# Reshaping an antibody interface with a winged helix-turn-helix regulator

The starting design was an antibody Fv modelled against an acidic, largely helical patch of a winged helix-turn-helix transcriptional regulator from an Acidimicrobiaceae bacterium.

Target: MSISTEPDISLVFADPLRREILDLLADEQLCTCHLVELTGAKQPTISHHLKVLKQFGIVESEAVGRNTYYRIVSSSLIDYANSLISLAKKASYSQKERLGCQ

Starting Fv: VH: QVQLVQSGGEVKKPGASVKVSCKASGYTFTKSFVSWVRQAPGQGLEWMGWIYPKNGHANYEQKFQGRVTMTTDTSTGTAYMELRSLTSDDTAVYYCARRQPGGGGPLALLNLGVWGQGTTVTVSS VL: DIQLTQSPDSLAVSLGERATINCKSSQSLFDEGNNKNRLAWYQQKPGQPPKLLIYWASTRESGVPDRFSGSGSGTDFTLTISSLQAEDVAVYYCQQSLTFRLTFGGGTKVDIK

Computed backbone of the complex, before any changes:
Amino acid sequence: MSISTEPDISLVFADPLRREILDLLADEQLCTCHLVELTGAKQPTISHHLKVLKQFGIVESEAVGRNTYYRIVSSSLIDYANSLISLAKKASYSQKERLGCQ
Amino acid sequence: QVQLVQSGGEVKKPGASVKVSCKASGYTFTKSFVSWVRQAPGQGLEWMGWIYPKNGHANYEQKFQGRVTMTTDTSTGTAYMELRSLTSDDTAVYYCARRQPGGGGPLALLNLGVWGQGTTVTVSS
Amino acid sequence: DIQLTQSPDSLAVSLGERATINCKSSQSLFDEGNNKNRLAWYQQKPGQPPKLLIYWASTRESGVPDRFSGSGSGTDFTLTISSLQAEDVAVYYCQQSLTFRLTFGGGTKVDIK
Repeated sequence: MSISTEPDISLVFADPLRREILDLLADEQLCTCHLVELTGAKQPTISHHLKVLKQFGIVESEAVGRNTYYRIVSSSLIDYANSLISLAKKASYSQKERLGCQ
Repeated sequence: QVQLVQSGGEVKKPGASVKVSCKASGYTFTKSFVSWVRQAPGQGLEWMGWIYPKNGHANYEQKFQGRVTMTTDTSTGTAYMELRSLTSDDTAVYYCARRQPGGGGPLALLNLGVWGQGTTVTVSS
Repeated sequence: DIQLTQSPDSLAVSLGERATINCKSSQSLFDEGNNKNRLAWYQQKPGQPPKLLIYWASTRESGVPDRFSGSGSGTDFTLTISSLQAEDVAVYYCQQSLTFRLTFGGGTKVDIK
């Protein structure tokens, strides 16, 4: 049995501002300047969170004209959601068995 | 169905302040920016600013910087716009407005699909 | 700031005829990153708040009759009412949302001739 040592993608969602950035990116591609205006956070802070999201493969960027636009990589989120769903289904399907403790 | 219901009309003297309320119902208050737009008698529409209820962040049109404060009360689902140091030029109908519920992303917030009924503020000496 | 110039200031159109309203922006309203022209059209009848008709230059808001159509791109935009009805008497405004500092056009009053 192998044990995964990959970084835990769930930690990305612990930061409230990172979650807000993801909520804002859900339906539209946005540049750093859009996110600064929409959140009221300072540009270096937004840039840091976008870097983290990009490092985890949750967002990607594209240069369009003078600006860099960010978008969610939906497969990354779907893969994580499916892992949680699988866990929930395993618990739901198991019969309630209780082993005695010593 | 989303509705925006505003406070009643007010008569003010020059130099006073006015605070207009805008109560949202029928949808999640914190997920949508609220814009304030005014219209002087016989004139066009003038954007004043917006506020994002989730984090309280506001952006004001330059003309109103220093005179306007936009706030929200998320427990009641109400947005407020306070305009200070009133002059007769501030006589207008004041509207709150937001995006229609649904998709379109955060920049769609700037498409004002739901409007309050308007609050008439009259400034006379 | 982005300036919007509407023309004409007013027009009178016979029932059933075409009404055409123009909006010119001081700079392009095309959002390259999202492939959208960020211009909207509103209708305002006396004593009522504005009503959103068209967004993204040409997309009709739900419940808006087919006789309303928007067109144009970049700096030049048009609202067309293909067959004017009595209930279409109103003032029409364009609005840009390319920036977070929204601006409106000056309005175009449409009356029945």

Numbering is sequential along each chain. Binder residues carry VH or VL, and all others belong to the target.

VH CDR2 lay across E20, D23 and E37 through G40, while VH CDR3 met L24, E28 and L30. VL R38 formed a salt bridge with E28, and VL F100 rested against H34, E37 and L38. All structures and binding outcomes here were predicted, with no experiments behind them.

## 1. VH G105->H and VH L109->P

The modelled interaction got much weaker, and both mutations were dropped. VH G105 had grazed D27 and E28, and VH L109 had grazed L38. The variant could not be placed reliably; losing glycine and adding proline may have restricted the loop.

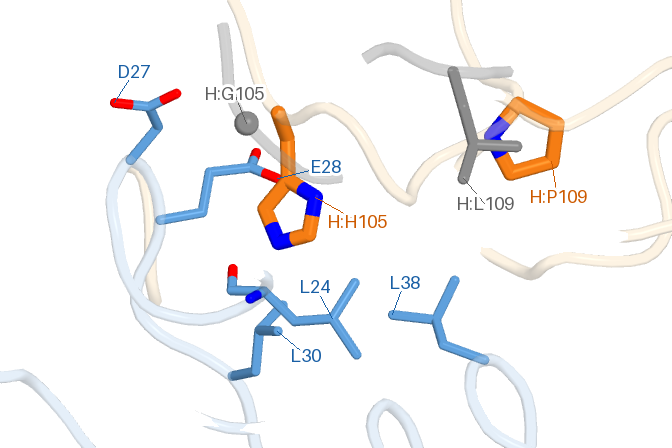
VH G105->H and VH L109->P overlaid on the earlier pose, with old side chains gray, new ones orange and target residues, including D27, E28 and L38, blue. In every panel, a dashed line is a polar contact in that particular model; the text follows the consensus of the predictions, so the two can differ.

## 2. VH N59->H, VL E32->Y and VL G33->N

These mutations were expected to reduce affinity, so the start remained the running best. VH N59 had hydrogen-bonded to E37, and both VL residues had skimmed V64. With no dependable pose, the cause stayed unclear.

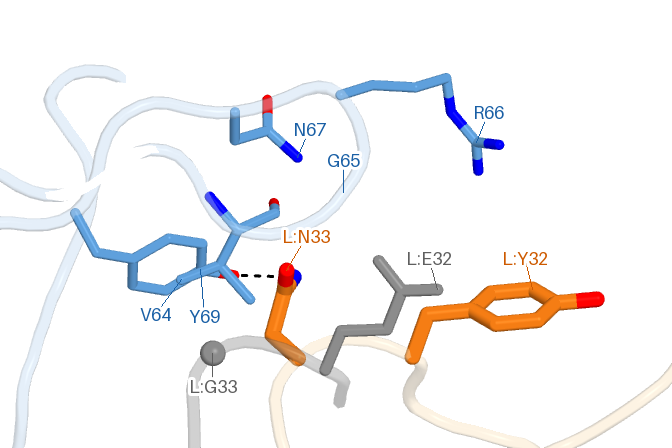
VL G33->N and VL E32->Y beside V64, G65 and Y69.

## 3. VH N55->R and VL L98->Y

This pair was predicted to stabilize the complex greatly and was carried forward. VH R55 kept asparagine's hydrogen bond to the T39 backbone, turned the E20 hydrogen bond into a salt bridge, and lay along L17, E20 and T39. Arginine's length and charge plausibly suited that mixed surface, though its effect was not isolated. VL position 98 made no lasting contact either way. Elsewhere, VH L109 gained a backbone hydrogen bond to E28, and acidic VL D31 approached that same glutamate.

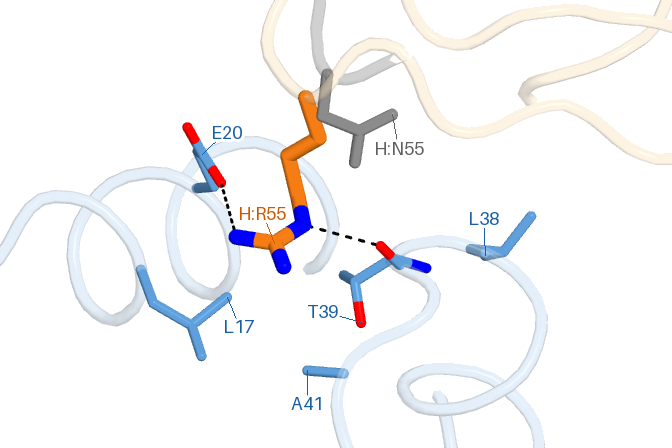
VH N55->R with L17, E20 and T39.

## 4. VH K54->S, VL G33->A and VL N35->K

The modelled interaction got stronger, and all three joined the running best. VL A33 settled against V64 and Y69, which glycine had only brushed. VH S54 still touched E20 but gave up lysine's salt bridge to D23, while VL position 35 stayed off the interface. Added nonpolar contact may have helped, as may the easing of the like-charge approach between VL D31 and E28.

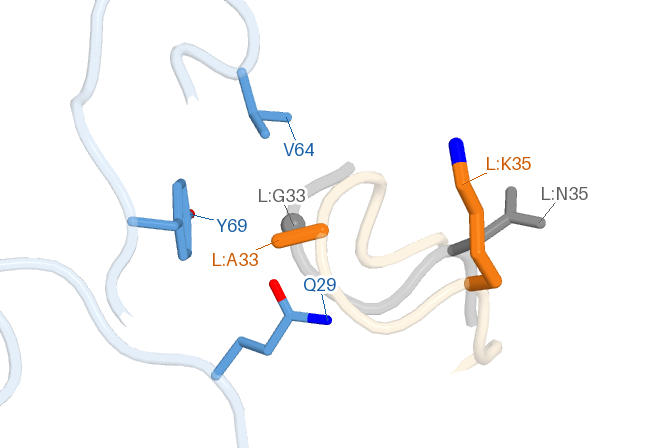
VL G33->A and VL N35->K, shown with Q29, V64 and Y69.

## 5. VH L109->I and VL F100->D

A large expected reduction in affinity ruled this pair out. VH I109 retained leucine's neighbours but lost the backbone hydrogen bond to E28. VL D100 replaced the ring's contacts on H34, E37 and L38 with a negative charge near E37, probably a repulsive exchange.

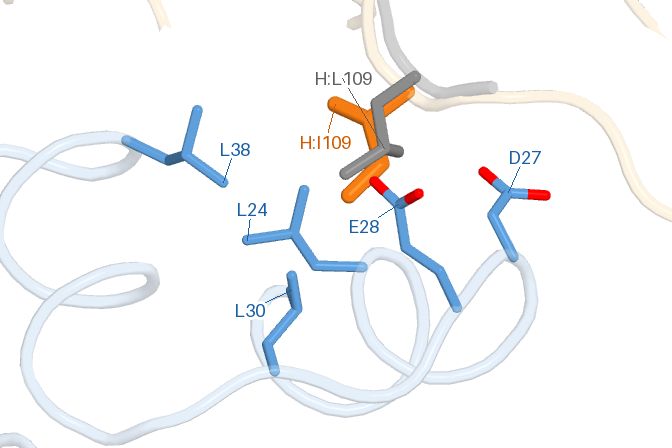
VH L109->I near L24, D27 and E28.

## 6. VH R55->Y, VH L109->F and VL A33->V

Predicted to destabilize the complex severely, this set was discarded. VH Y55 reached L17 and E20 but lacked the salt bridge and the T39 backbone bond. VH F109 left L24, D27 and E28 for L38, perhaps too bulky for the old site. VL V33 added contact with Q29.

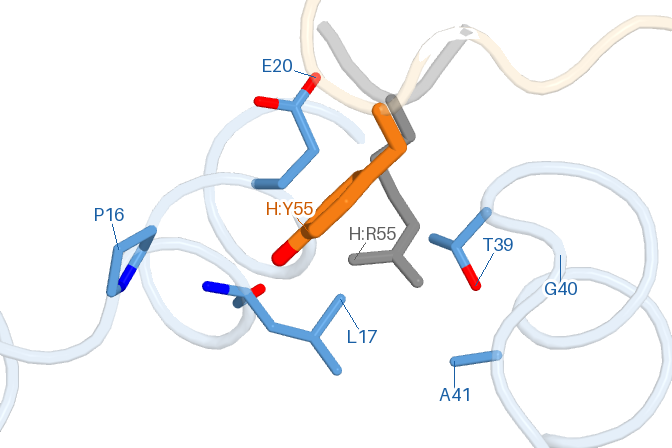
VH R55->Y beside L17, E20 and T39.

## 7. VH R55->Q, VH N59->R and VH L107->Y

The running best stood, as the modelled interaction got far weaker. VH Q55 hydrogen-bonded to E20 but lost L17 and T39. VH R59 traded a hydrogen bond to E37 for a salt bridge, and VH position 107 remained peripheral. That new charge pair apparently could not offset the losses, which included VH Y52's contact with T39.

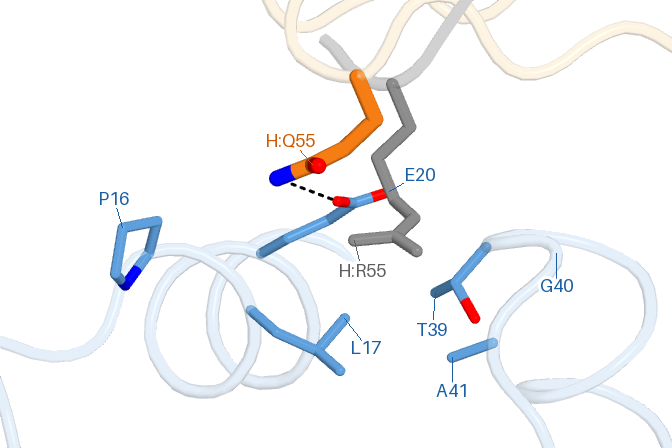
VH R55->Q with L17, E20 and T39.

## 8. VH R55->Y, VL N34->L and VL F100->Q

Expected affinity fell sharply, and nothing was kept. The original residues had bonded to the T39 and Q29 backbones and covered H34, E37 and L38. Disturbing these separate sites together may explain why no trustworthy pose emerged.

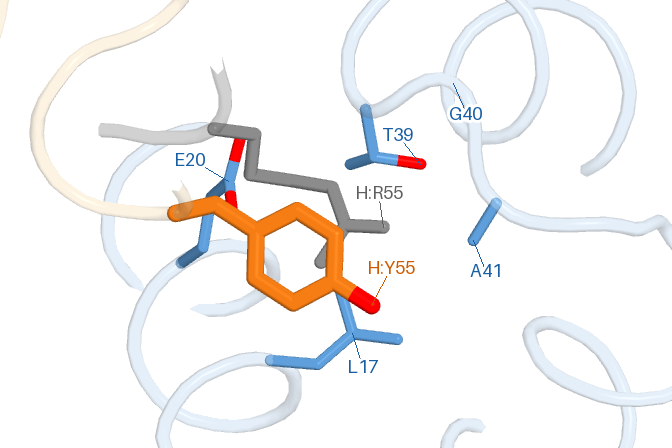
VH R55->Y, shown with E20, T39 and A41.

## 9. VH Y52->T and VL F100->T

The two threonines were predicted to destabilize the complex greatly and were rejected. VH T52 lost tyrosine's contact with T39. VL T100 hydrogen-bonded to E37 and still met L38, but no longer H34. The salt bridge from VH K31 to D23 also disappeared. Short side chains probably could not fill the space the rings left.

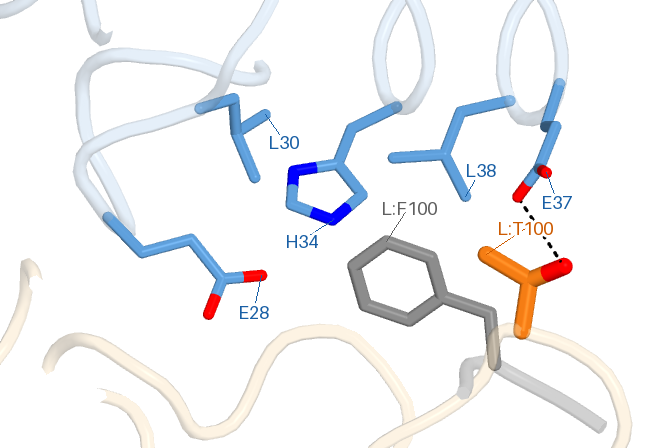
VL F100->T near H34, E37 and L38.

## 10. VH S54->H, VL A33->Y and VL N34->D

This combination made the modelled interaction much weaker and was set aside. The old residues had touched E20, V64, Y69 and Q29, but the new arrangement was too uncertain to read. Crowding by tyrosine and an added acid near E28 were both possible causes.

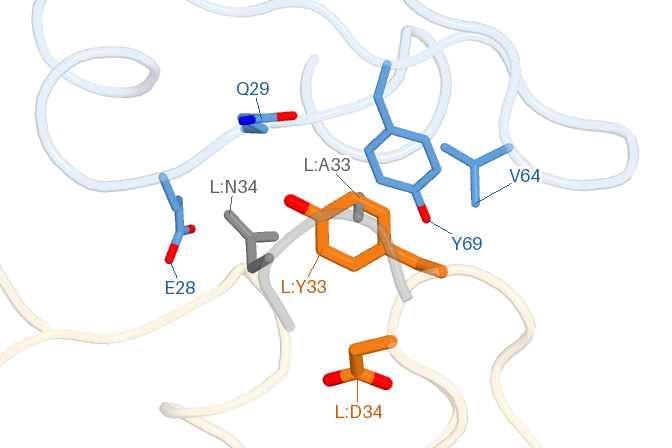
VL A33->Y and VL N34->D with E28, Q29, V64 and Y69.

## 11. VH P106->A, VL T99->S and VL F100->Y

Predicted stability was essentially unchanged, so the running best stayed. VH A106 lost proline's contact with D27, and VL position 99 still only skimmed E37. VL Y100 kept H34 and L38, exchanged E37 for L30, and hydrogen-bonded to E28. Another aromatic ring therefore seemed tolerable, although gains and losses could have cancelled.

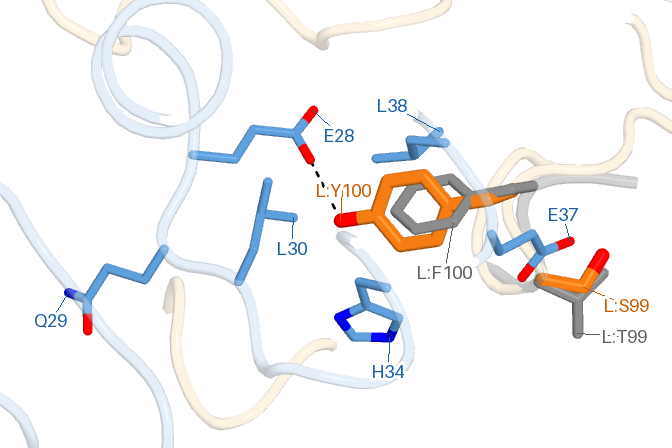
VL F100->Y and VL T99->S beside E28, L30, H34 and L38.

## 12. VH Y52->Q, VH P106->E and VL F100->N

These mutations were expected to reduce affinity substantially and went no further. VH Q52 lost T39, and VH E106 only grazed D27, an unpromising partner for another acid. VL N100 kept L38 and hydrogen-bonded to E37 but lost H34, again suggesting that a polar bond was a poor substitute for the ring.

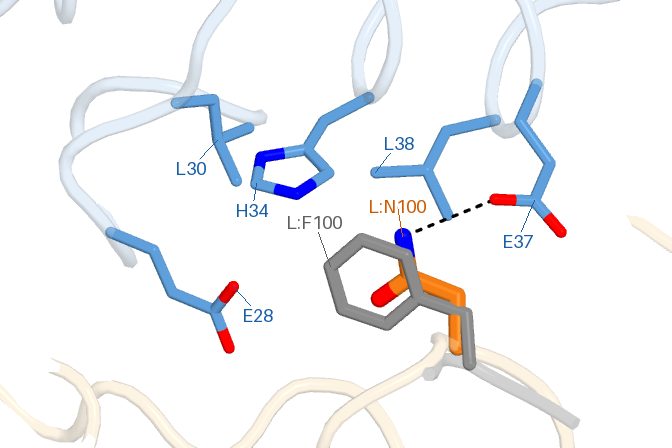
VL F100->N with H34, E37 and L38.

## 13. VH L109->I, VH N111->L and VL T99->S

Expected to enhance affinity, this variant became the running best. VH I109 lost D27 but kept L24 and E28, including the backbone hydrogen bond missing in round 5. Neither VH L111 nor VL S99 steadily touched the target. VH R55 gained A41 but lost its E20 salt bridge, and VL D31 again neared E28, so the contacts did not readily explain the gain. The result did make VL D100 the likelier liability in round 5.

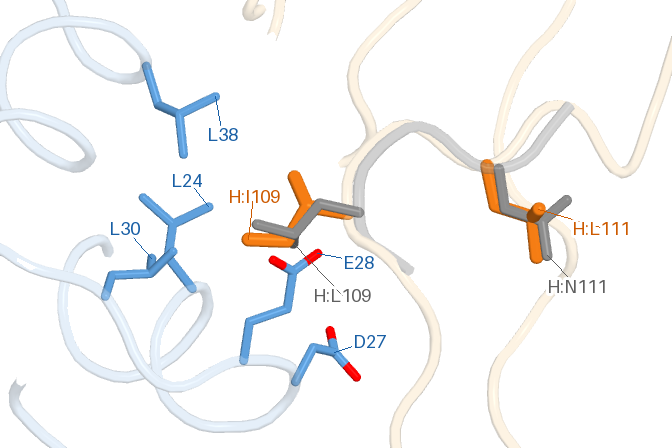
VH L109->I and VH N111->L, shown with L24, D27 and E28.

## 14. VH F33->W, VH Y52->I and VH R99->Y

The modelled interaction got far weaker, and the set was dropped. The pose shifted: VH W33 exchanged L24 for E37, VH I52 lost E20 and T39, and VH Y99 forfeited arginine's salt bridge to D27. VH K31 also parted from D23. VH R55 regained its E20 salt bridge, apparently too little compensation.

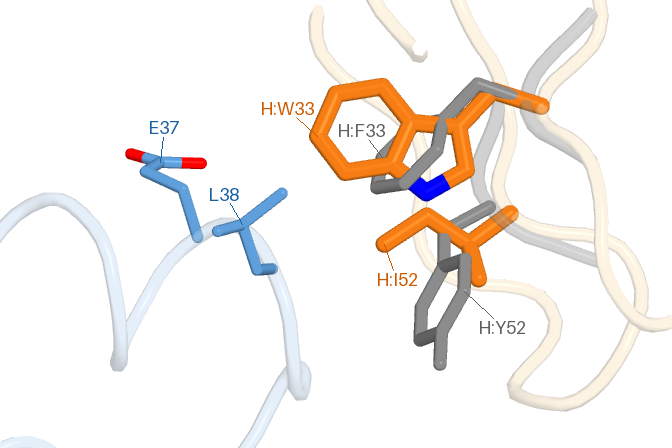
VH F33->W and VH Y52->I near E37 and L38, with the old binder overlaid on the new pose.

## 15. VH F33->Y, VH Y52->M and VH R55->H

Together these were predicted to destabilize the complex and were not retained. VH Y33 bonded to the L38 backbone but left L24, while VH M52 lost T39 and scarcely met E20. VH H55 hydrogen-bonded to E20 and touched T39, but lost L17, A41 and the backbone bond. Reduced coverage may have outweighed the new hydrogen bonds.

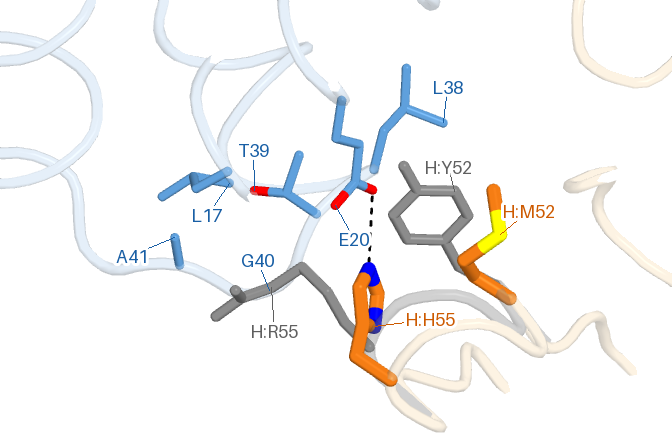
VH R55->H and VH Y52->M beside L17, E20 and T39.

## 16. VH W50->V, VH A108->N and VL F100->R

Expected affinity dropped steeply, leaving the running best in place. VH W50 and VL F100 had both leaned on L38, whereas VH A108 had just brushed E28. No reliable pose formed, possibly because both rings around L38 were gone.

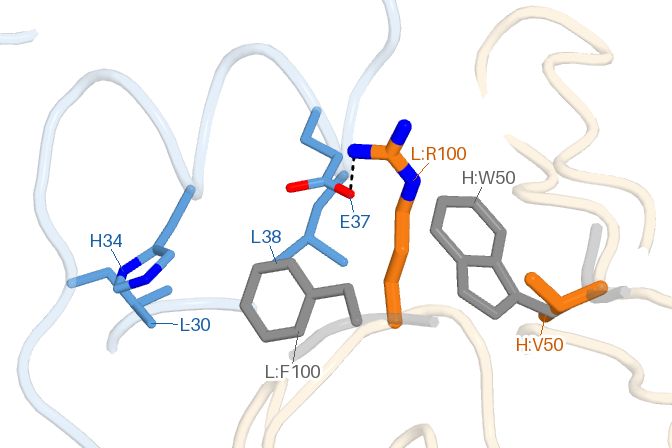
VL F100->R and VH W50->V with H34, E37 and L38.

## What the predictions favored

The overall best came from round 13 and combined the mutations of rounds 3, 4 and 13. Its interface was confidently modelled, with a predicted interaction much stronger than at the start.

Final Fv: VH: QVQLVQSGGEVKKPGASVKVSCKASGYTFTKSFVSWVRQAPGQGLEWMGWIYPSRGHANYEQKFQGRVTMTTDTSTGTAYMELRSLTSDDTAVYYCARRQPGGGGPLAILLLGVWGQGTTVTVSS VL: DIQLTQSPDSLAVSLGERATINCKSSQSLFDEANKKNRLAWYQQKPGQPPKLLIYWASTRESGVPDRFSGSGSGTDFTLTISSLQAEDVAVYYCQQSYSFRLTFGGGTKVDIK

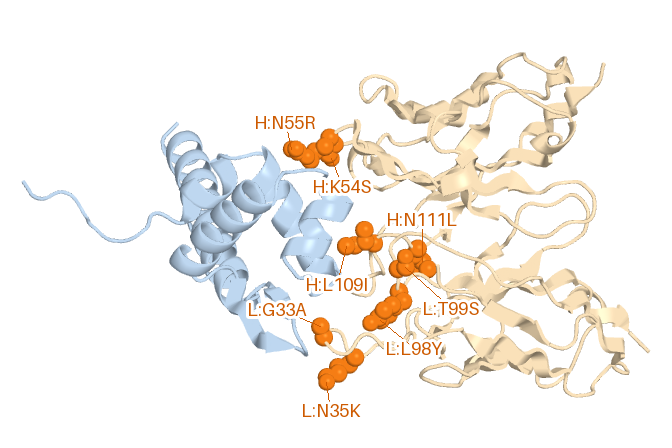
The final complex, with the target pale blue, the binder pale orange and side chains that differ from the start as orange spheres.

Because mutations always came in groups, preferences at single positions remained inferences. The predictions favored arginine at VH 55, spanning L17, E20, T39 and A41 and bonding to the T39 backbone. They favored aromatic rings around L38 and T39: VH F33, VH W50, VH Y52, and phenylalanine or perhaps tyrosine at VL 100. Alanine suited VL 33 against V64 and Y69, and isoleucine or leucine suited VH 109 against L24.

The best model also paired VH K31, VH R99 and VL R38 with the acids D23, D27 and E28, and kept VL N34 bonded to the Q29 backbone. The predictions argued against replacing VH R55, removing the VH 52 ring, putting proline or phenylalanine at VH 109, or giving VL 100 a charged or nonaromatic polar side chain.